The starting design was a 71-residue minibinder that lay against a DUF6950 domain-containing protein from Sphingomonadales, mainly through its last two strands. The structures and the effects of all substitutions were inferred from computer predictions, and nothing was measured.

Target: MTLADRARATGTVIERFRDKPFAWDTTGNCIHLSHKQAKALKVKVPTVPKFRTPLGARKALKKMGFDTLEGLMDSMFPRIAPARMIVGDIGMVPGEAPFNALVVSVGGGKVVGWHGADLSRLQNIALSKADFVAAWAVGRLPL

Starting binder: MSEKIALSDLSESDRAFVEKYAKEKGFEIVSVSSVDIEEDPGAKTIQFKSPSGKFEQMHMSNGKYAVLPIR

This is the structural model for those sequences.
Amino acid sequence: MTLADRARATGTVIERFRDKPFAWDTTGNCIHLSHKQAKALKVKVPTVPKFRTPLGARKALKKMGFDTLEGLMDSMFPRIAPARMIVGDIGMVPGEAPFNALVVSVGGGKVVGWHGADLSRLQNIALSKADFVAAWAVGRLPL
Amino acid sequence: MSEKIALSDLSESDRAFVEKYAKEKGFEIVSVSSVDIEEDPGAKTIQFKSPSGKFEQMHMSNGKYAVLPIR
């Protein structure tokens, strides 16, 4: 998959979610965003389990065999330094319990996700303005 | 991984295309970066800024490109 193909696929995913408010009981959350992103880049990933609340999502994660969202991400993608993200990669920033927030790299030193004071839509975040917990290469490096 | 480079480091055809695109849209060219991706040597990302201050990115590889608005 070329850089242009990654960017096109990523743009399609972002536009699907751009105006969705953050919610645990809809697809408008970072778990579904990240799942669609991985599928758009042709990575084989498990089906998102059903949940309607943050606690329901944590229970579903444990039922899949993972204690943390970071652990699940590590099972699917190689971990990289946040500064090494390119368009289509996924990062993690601090979030409200029980989960840190997943964000999608758009390249050019920027990520997109539900973050900050306004969760009514996806926000653009400069890489230099966010504290990254982790980042992963999506569909481009061997696991 | 990406590395900031000069606009003059693009091939003549890529630079002409990028400059034409920016002129047609009234955009400022803010940065050019090389992107290291295994399947796509010579990949580039160009960041533009609109007159209203919004950003847009062009991702170029092997005669293909995609534009990603950053709103």

The binder's V35, I37 and A43 covered the target's L3 and I86, while its H59, A66 and L68 lay along the target's first helix and V106. Binder Q57 and H59 hydrogen-bonded to the target backbone at G107 and V106, and F55 rested on target K110. Each mutant was compared with the parent sequence, meaning the best design up to that point.

With L68E, predicted binding went down sharply. The leucine had rested against the target's V106, and with glutamate the binder could no longer be placed reliably. Putting a charge against a hydrophobic side chain probably cost desolvation energy that nothing repaid.

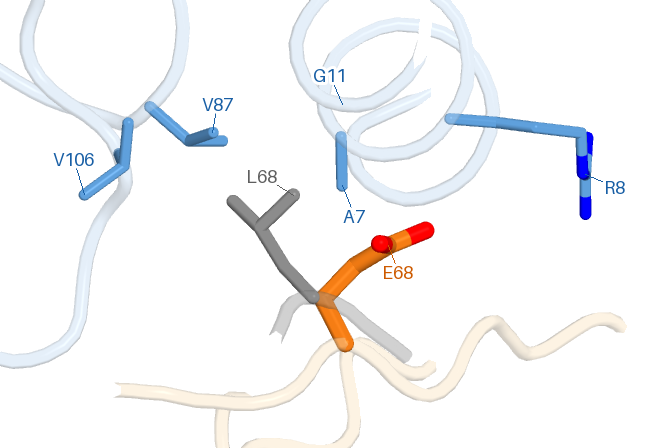
L68E near target A7, G11, V87 and V106, with the old side chain gray, the new one orange and target residues blue. In every panel, a dashed line is a polar contact in that particular model; the text follows the consensus of the predictions, so the two can differ.

Between the parent sequence and the M1H/A43V mutant, the parent was by far the better predicted binder. Binder M1 had only grazed target R84 and I86, whereas A43 sat against target L3. Valine may have crowded that contact, but the mutant had no dependable pose to inspect.

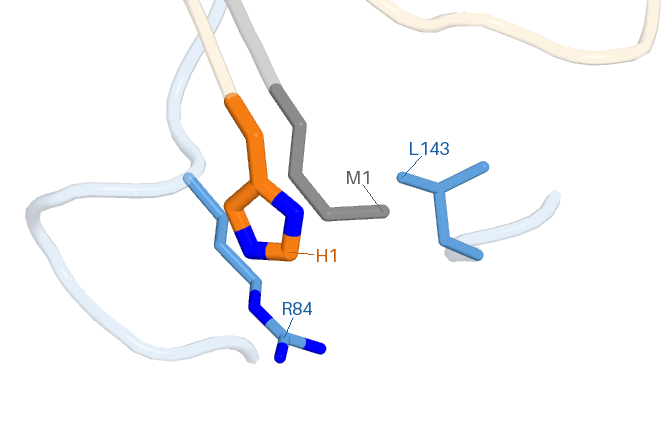
M1H with target R84 and L143.

For A66H, predicted affinity was essentially unaltered. The histidine kept alanine's contacts with target A4 and R8 and reached A7 too, while binder Y65 lost its backbone hydrogen bond to R8. The gain and loss may have cancelled, and the alanine stayed.

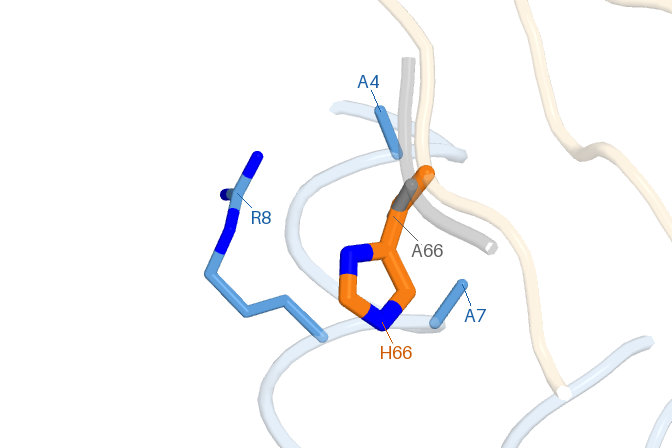
A66H with target A4, A7 and R8.

The G26D/Q57F mutant was predicted to bind much worse. Binder G26 had no consistent contact, but Q57 had hydrogen-bonded to the backbone of target G107, which a phenyl ring cannot do. No reliable pose emerged, and an effect of G26D on the binder's own loop could not be excluded.

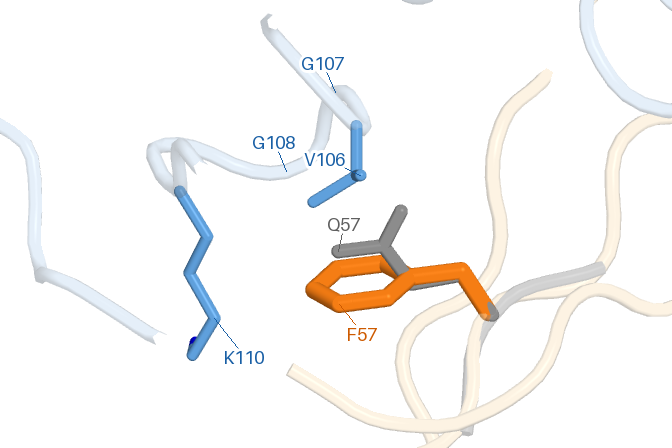
Q57F laid onto the parent's pose, with target V106, G107, G108 and K110.

A43V with R71K was likely a major setback, and it left the binding mode uncertain. Binder R71 had formed a salt bridge with target E15 and lain against the like-charged R18. Lysine kept the charge, so suspicion fell somewhat more on A43V, which again enlarged the side chain facing target L3, though neither substitution was tested alone.

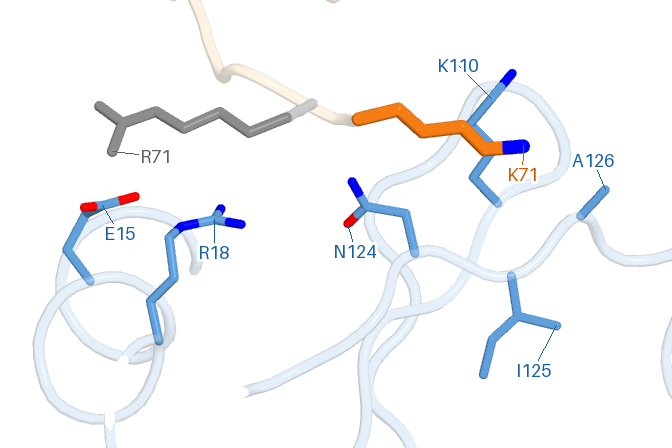
R71K laid onto the parent's pose, with target E15, R18, K110 and N124.

The Q57N complex was modelled as tighter than the parent's. Glutamine had hydrogen-bonded to the backbone of target G107, and asparagine, one methylene shorter, bonded to both V106 and G107. The shorter reach apparently suited this stretch of backbone. Binder Q47 and I70 also gained hydrogen bonds to target G108 and R18, respectively, and this mutant became the parent sequence.

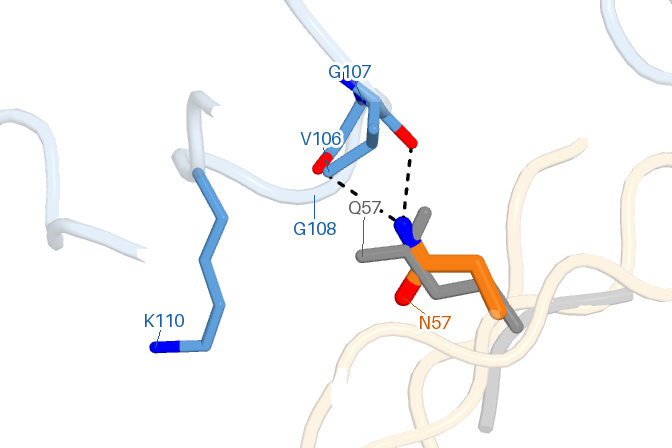
Q57N with target V106, G107, G108 and K110.

When I37N and L68V were introduced, predicted binding fell steeply. Binder N37 still touched target I86 and added a hydrogen bond to the backbone of target M1. Leucine 68 had been touching target T10, G11 and V106, but valine reached only A7 and V106. It may have underfilled the site, although the loss of hydrophobic surface at 37 could also have mattered.

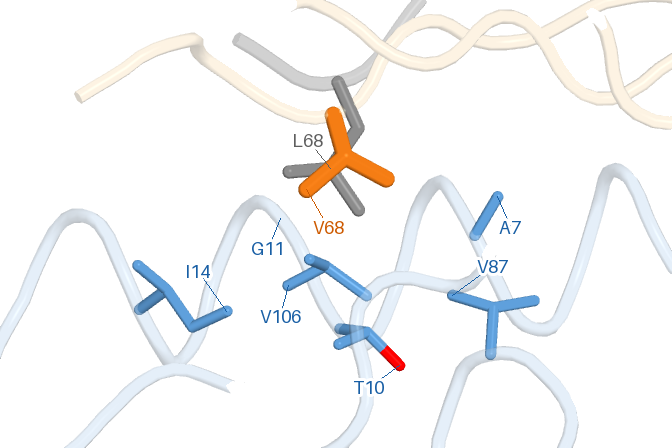
L68V with target A7, T10, G11 and V106.

Of M1L and the parent sequence, the parent was expected to bind better. The leucine settled against target R84, which methionine had only brushed, while binder L68 lost touch with target G11. These small shifts did not clearly explain the decline.

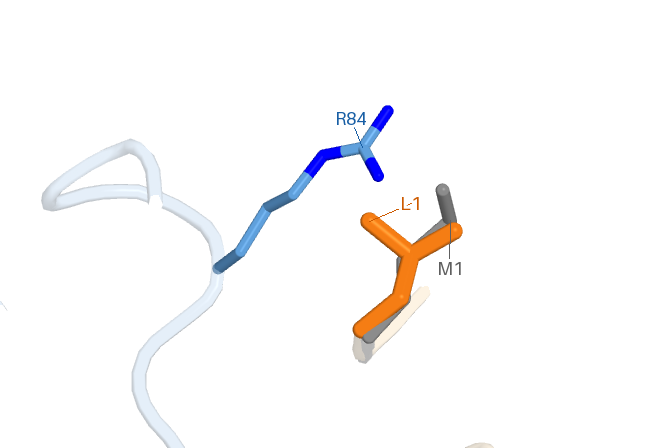
M1L with target R84.

Predicted affinity improved with T45Q and H59F. Threonine 45 had hardly reached the target, whereas glutamine lay against G107 and hydrogen-bonded to the backbone of G108. Phenylalanine 59 gave up histidine's hydrogen bond to target V106 but kept the contacts with L3, A7 and V87, a nonpolar patch that plausibly suited it. Either could have driven the gain, and both were carried forward.

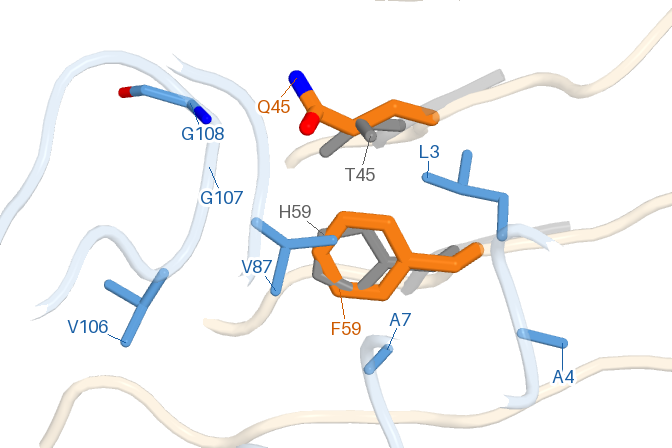
H59F and T45Q with target L3, A7, V87, G107 and G108.

The N57W/A66I mutant bound far worse in the prediction. Tryptophan spread over target G107, G108 and K110 in place of asparagine's two backbone hydrogen bonds, and binder Q47 and F55 lost their contacts with G108 and K110. Isoleucine 66 touched the same target residues as alanine, though binder Y65 lost its bond to R8. The bulky ring looked the likelier cause.

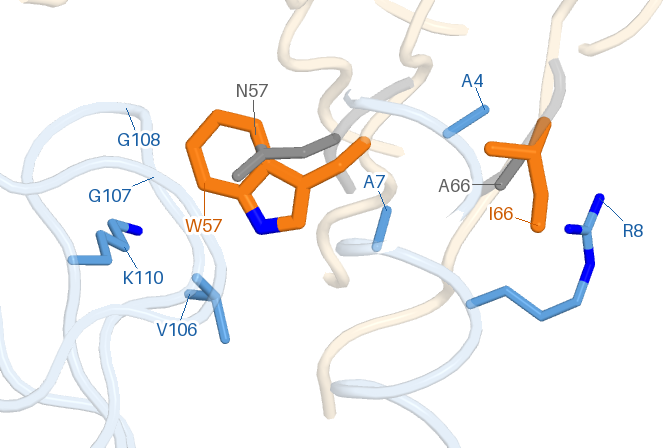
N57W and A66I with target A4, R8, G107, G108 and K110.

I37P with L68Q was expected to be a large step backward. The original residues had covered target I86 and the G11/V106 site, respectively, and the mutant found no trustworthy pose. Glutamine brought a polar group to a nonpolar site, and proline may have distorted the binder's loop.

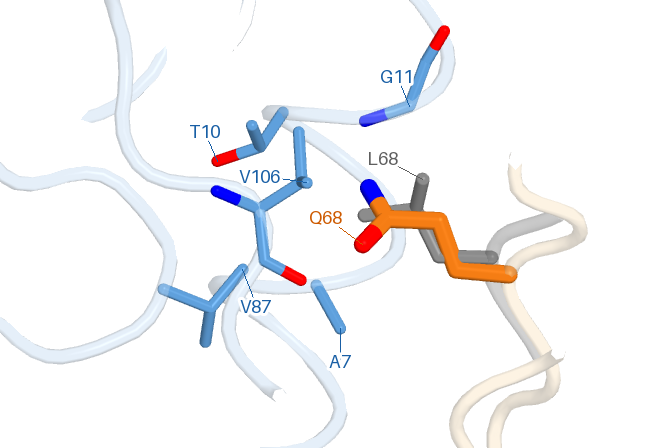
L68Q with target A7, T10, G11 and V106.

The Q47E/F55I complex was computed to be about as tight as the parent's. Binder position 47 lost its hydrogen bond to target G108, position 55 came away from K110, and neither new residue made a lasting contact. Those interactions seemed dispensable, and the parent sequence was retained.

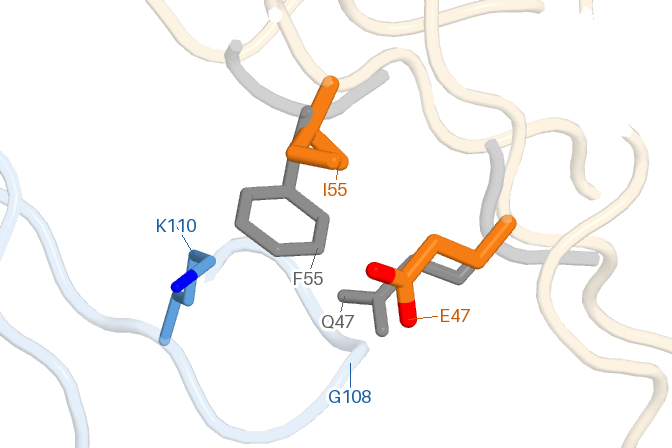
Q47E and F55I with target G108 and K110.

With A66L and L68N, predicted binding dropped heavily. Leucine 66 added a contact with target A7, but asparagine 68 let go of G11 and V106, and binder Q45, Y65 and I70 each lost a hydrogen bond. Since histidine had been tolerated at 66, the loss of hydrophobic packing at 68 was the more probable cause.

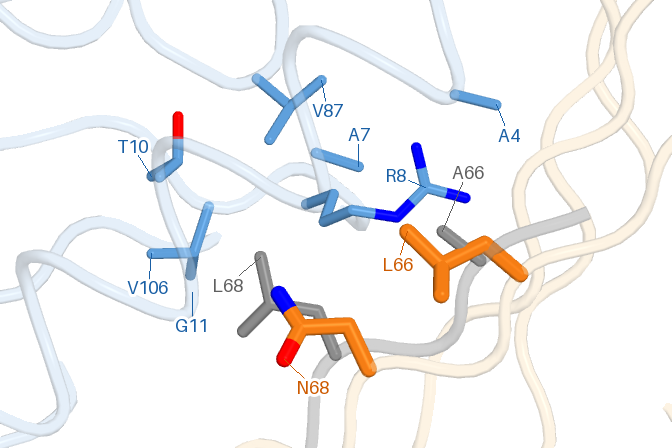
A66L and L68N with target A4, A7, R8, G11 and V106.

Compared with the I37D/N57Y mutant, the parent sequence was much the stronger predicted binder. Aspartate 37 put a charge against target I86. Tyrosine 57 exchanged the hydrogen bonds to target V106 and G107 for packing and one bond to G108, while binder Q47 and F55 lost their contacts, as they had with tryptophan. New contacts from binder E38 and E39 to the target's C-terminal end evidently did not compensate.

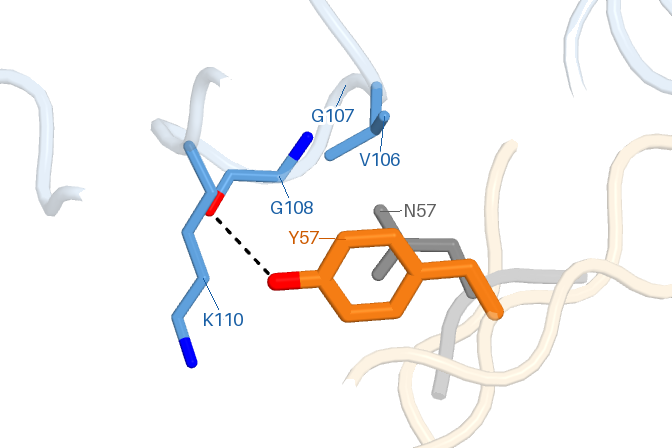
N57Y with target V106, G107, G108 and K110.

For F55D with A66V, computed affinity stayed about level. Aspartate replaced the ring's packing on target K110 with a salt bridge, and valine added target A7 to alanine's contacts, while binder Y65 again lost its bond to R8. Both positions appeared permissive, but neither substitution was kept.

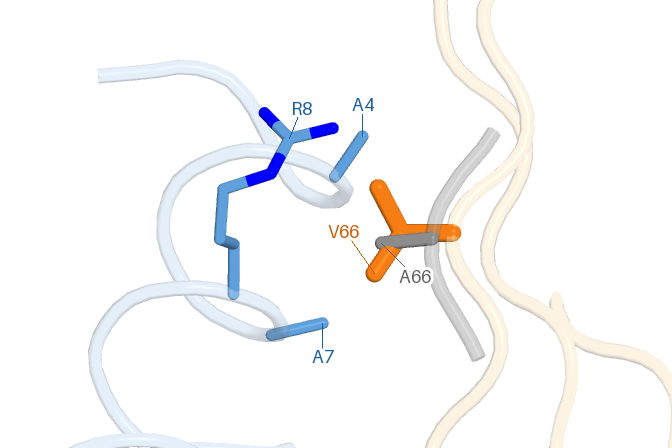
A66V with target A4, A7 and R8.

The V35F/P69D mutant was predicted to bind far more weakly. Phenylalanine touched target L3 and I86 just as valine had, and aspartate 69 made a backbone hydrogen bond to target R18, which proline had scarcely touched. The contacts did not account for the result, though crowding at 35 or the loss of proline's rigidity might have.

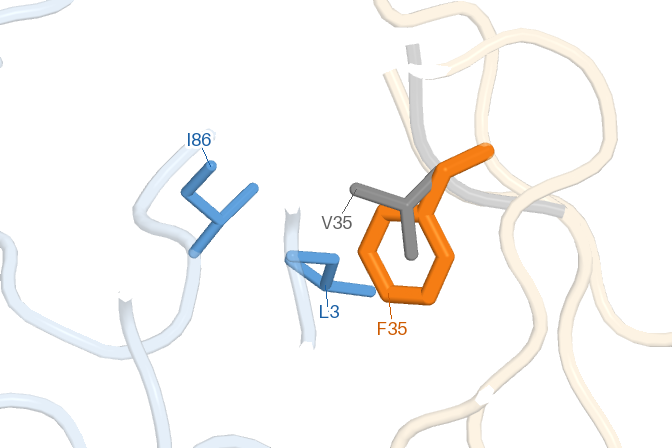
V35F with target L3 and I86.

Q47E with L68I was likely an improvement. Glutamate traded the hydrogen bond to target G108 for a salt bridge with K110, and isoleucine added target A7 and T10 to the contacts with G11 and V106. Binder S61 also engaged target T2 and L3. Q47E had brought no gain alongside F55I, which hinted at a better fit for isoleucine 68, but it had formed no salt bridge then, so the credit remained open. Both entered the parent sequence.

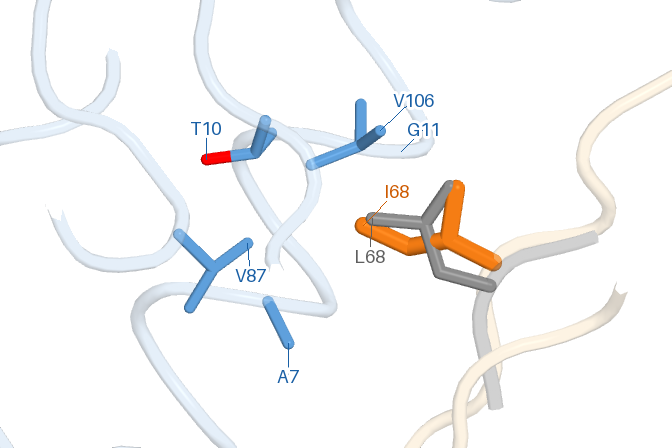
L68I with target A7, T10, G11, V87 and V106.

The E47L/P69W complex was modelled as much looser than the parent's. Leucine gave up the salt bridge to target K110 and only skimmed G108. Position 69 kept its backbone hydrogen bond to target R18, but binder S61 lost its hold on T2, L3 and A4. The missing charge, the replaced proline or both could have been responsible.

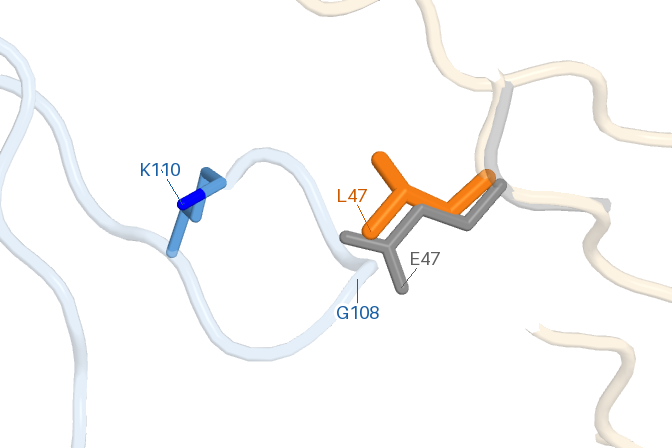
E47L with target G108 and K110.

The best design overall carried T45Q, Q47E, Q57N, H59F and L68I. It had a confidently modelled interface and was predicted to bind far better than the start.

Final binder: MSEKIALSDLSESDRAFVEKYAKEKGFEIVSVSSVDIEEDPGAKQIEFKSPSGKFENMFMSNGKYAVIPIR

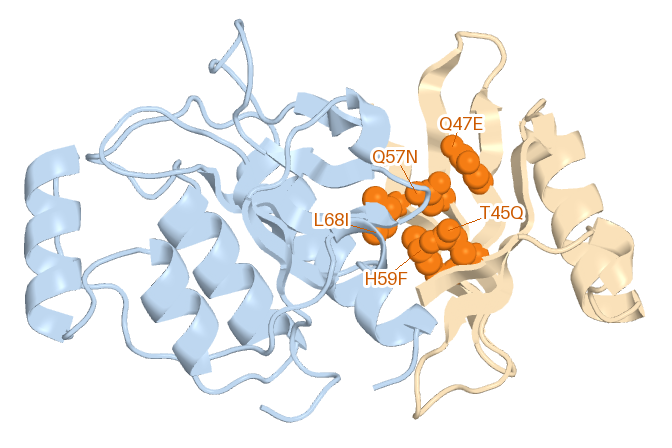
The final complex, with the target pale blue, the binder pale orange and side chains that differ from the start as orange spheres.

The predictions favored a hydrophobic core with short, well-placed polar groups beside it. Binder position 68 did best with leucine or isoleucine against target V106 and the first helix, and every mutant with a polar, charged or smaller residue there fared badly. At 57 the preference was for asparagine, bonded to the backbone of target V106 and G107, while aromatic rings appeared only in much weaker predicted binders.

On evidence from paired substitutions, the predictions also favored phenylalanine at binder 59 over target L3, A7 and V87, glutamine at 45 reaching the G108 backbone, and glutamate at 47 beside K110. Binder positions 55 and 66 accepted some variety without a net gain. The safer course was to keep the binder's M1 and P69 and its compact nonpolar V35, I37 and A43 over target L3 and I86, although only M1 was ever changed on its own.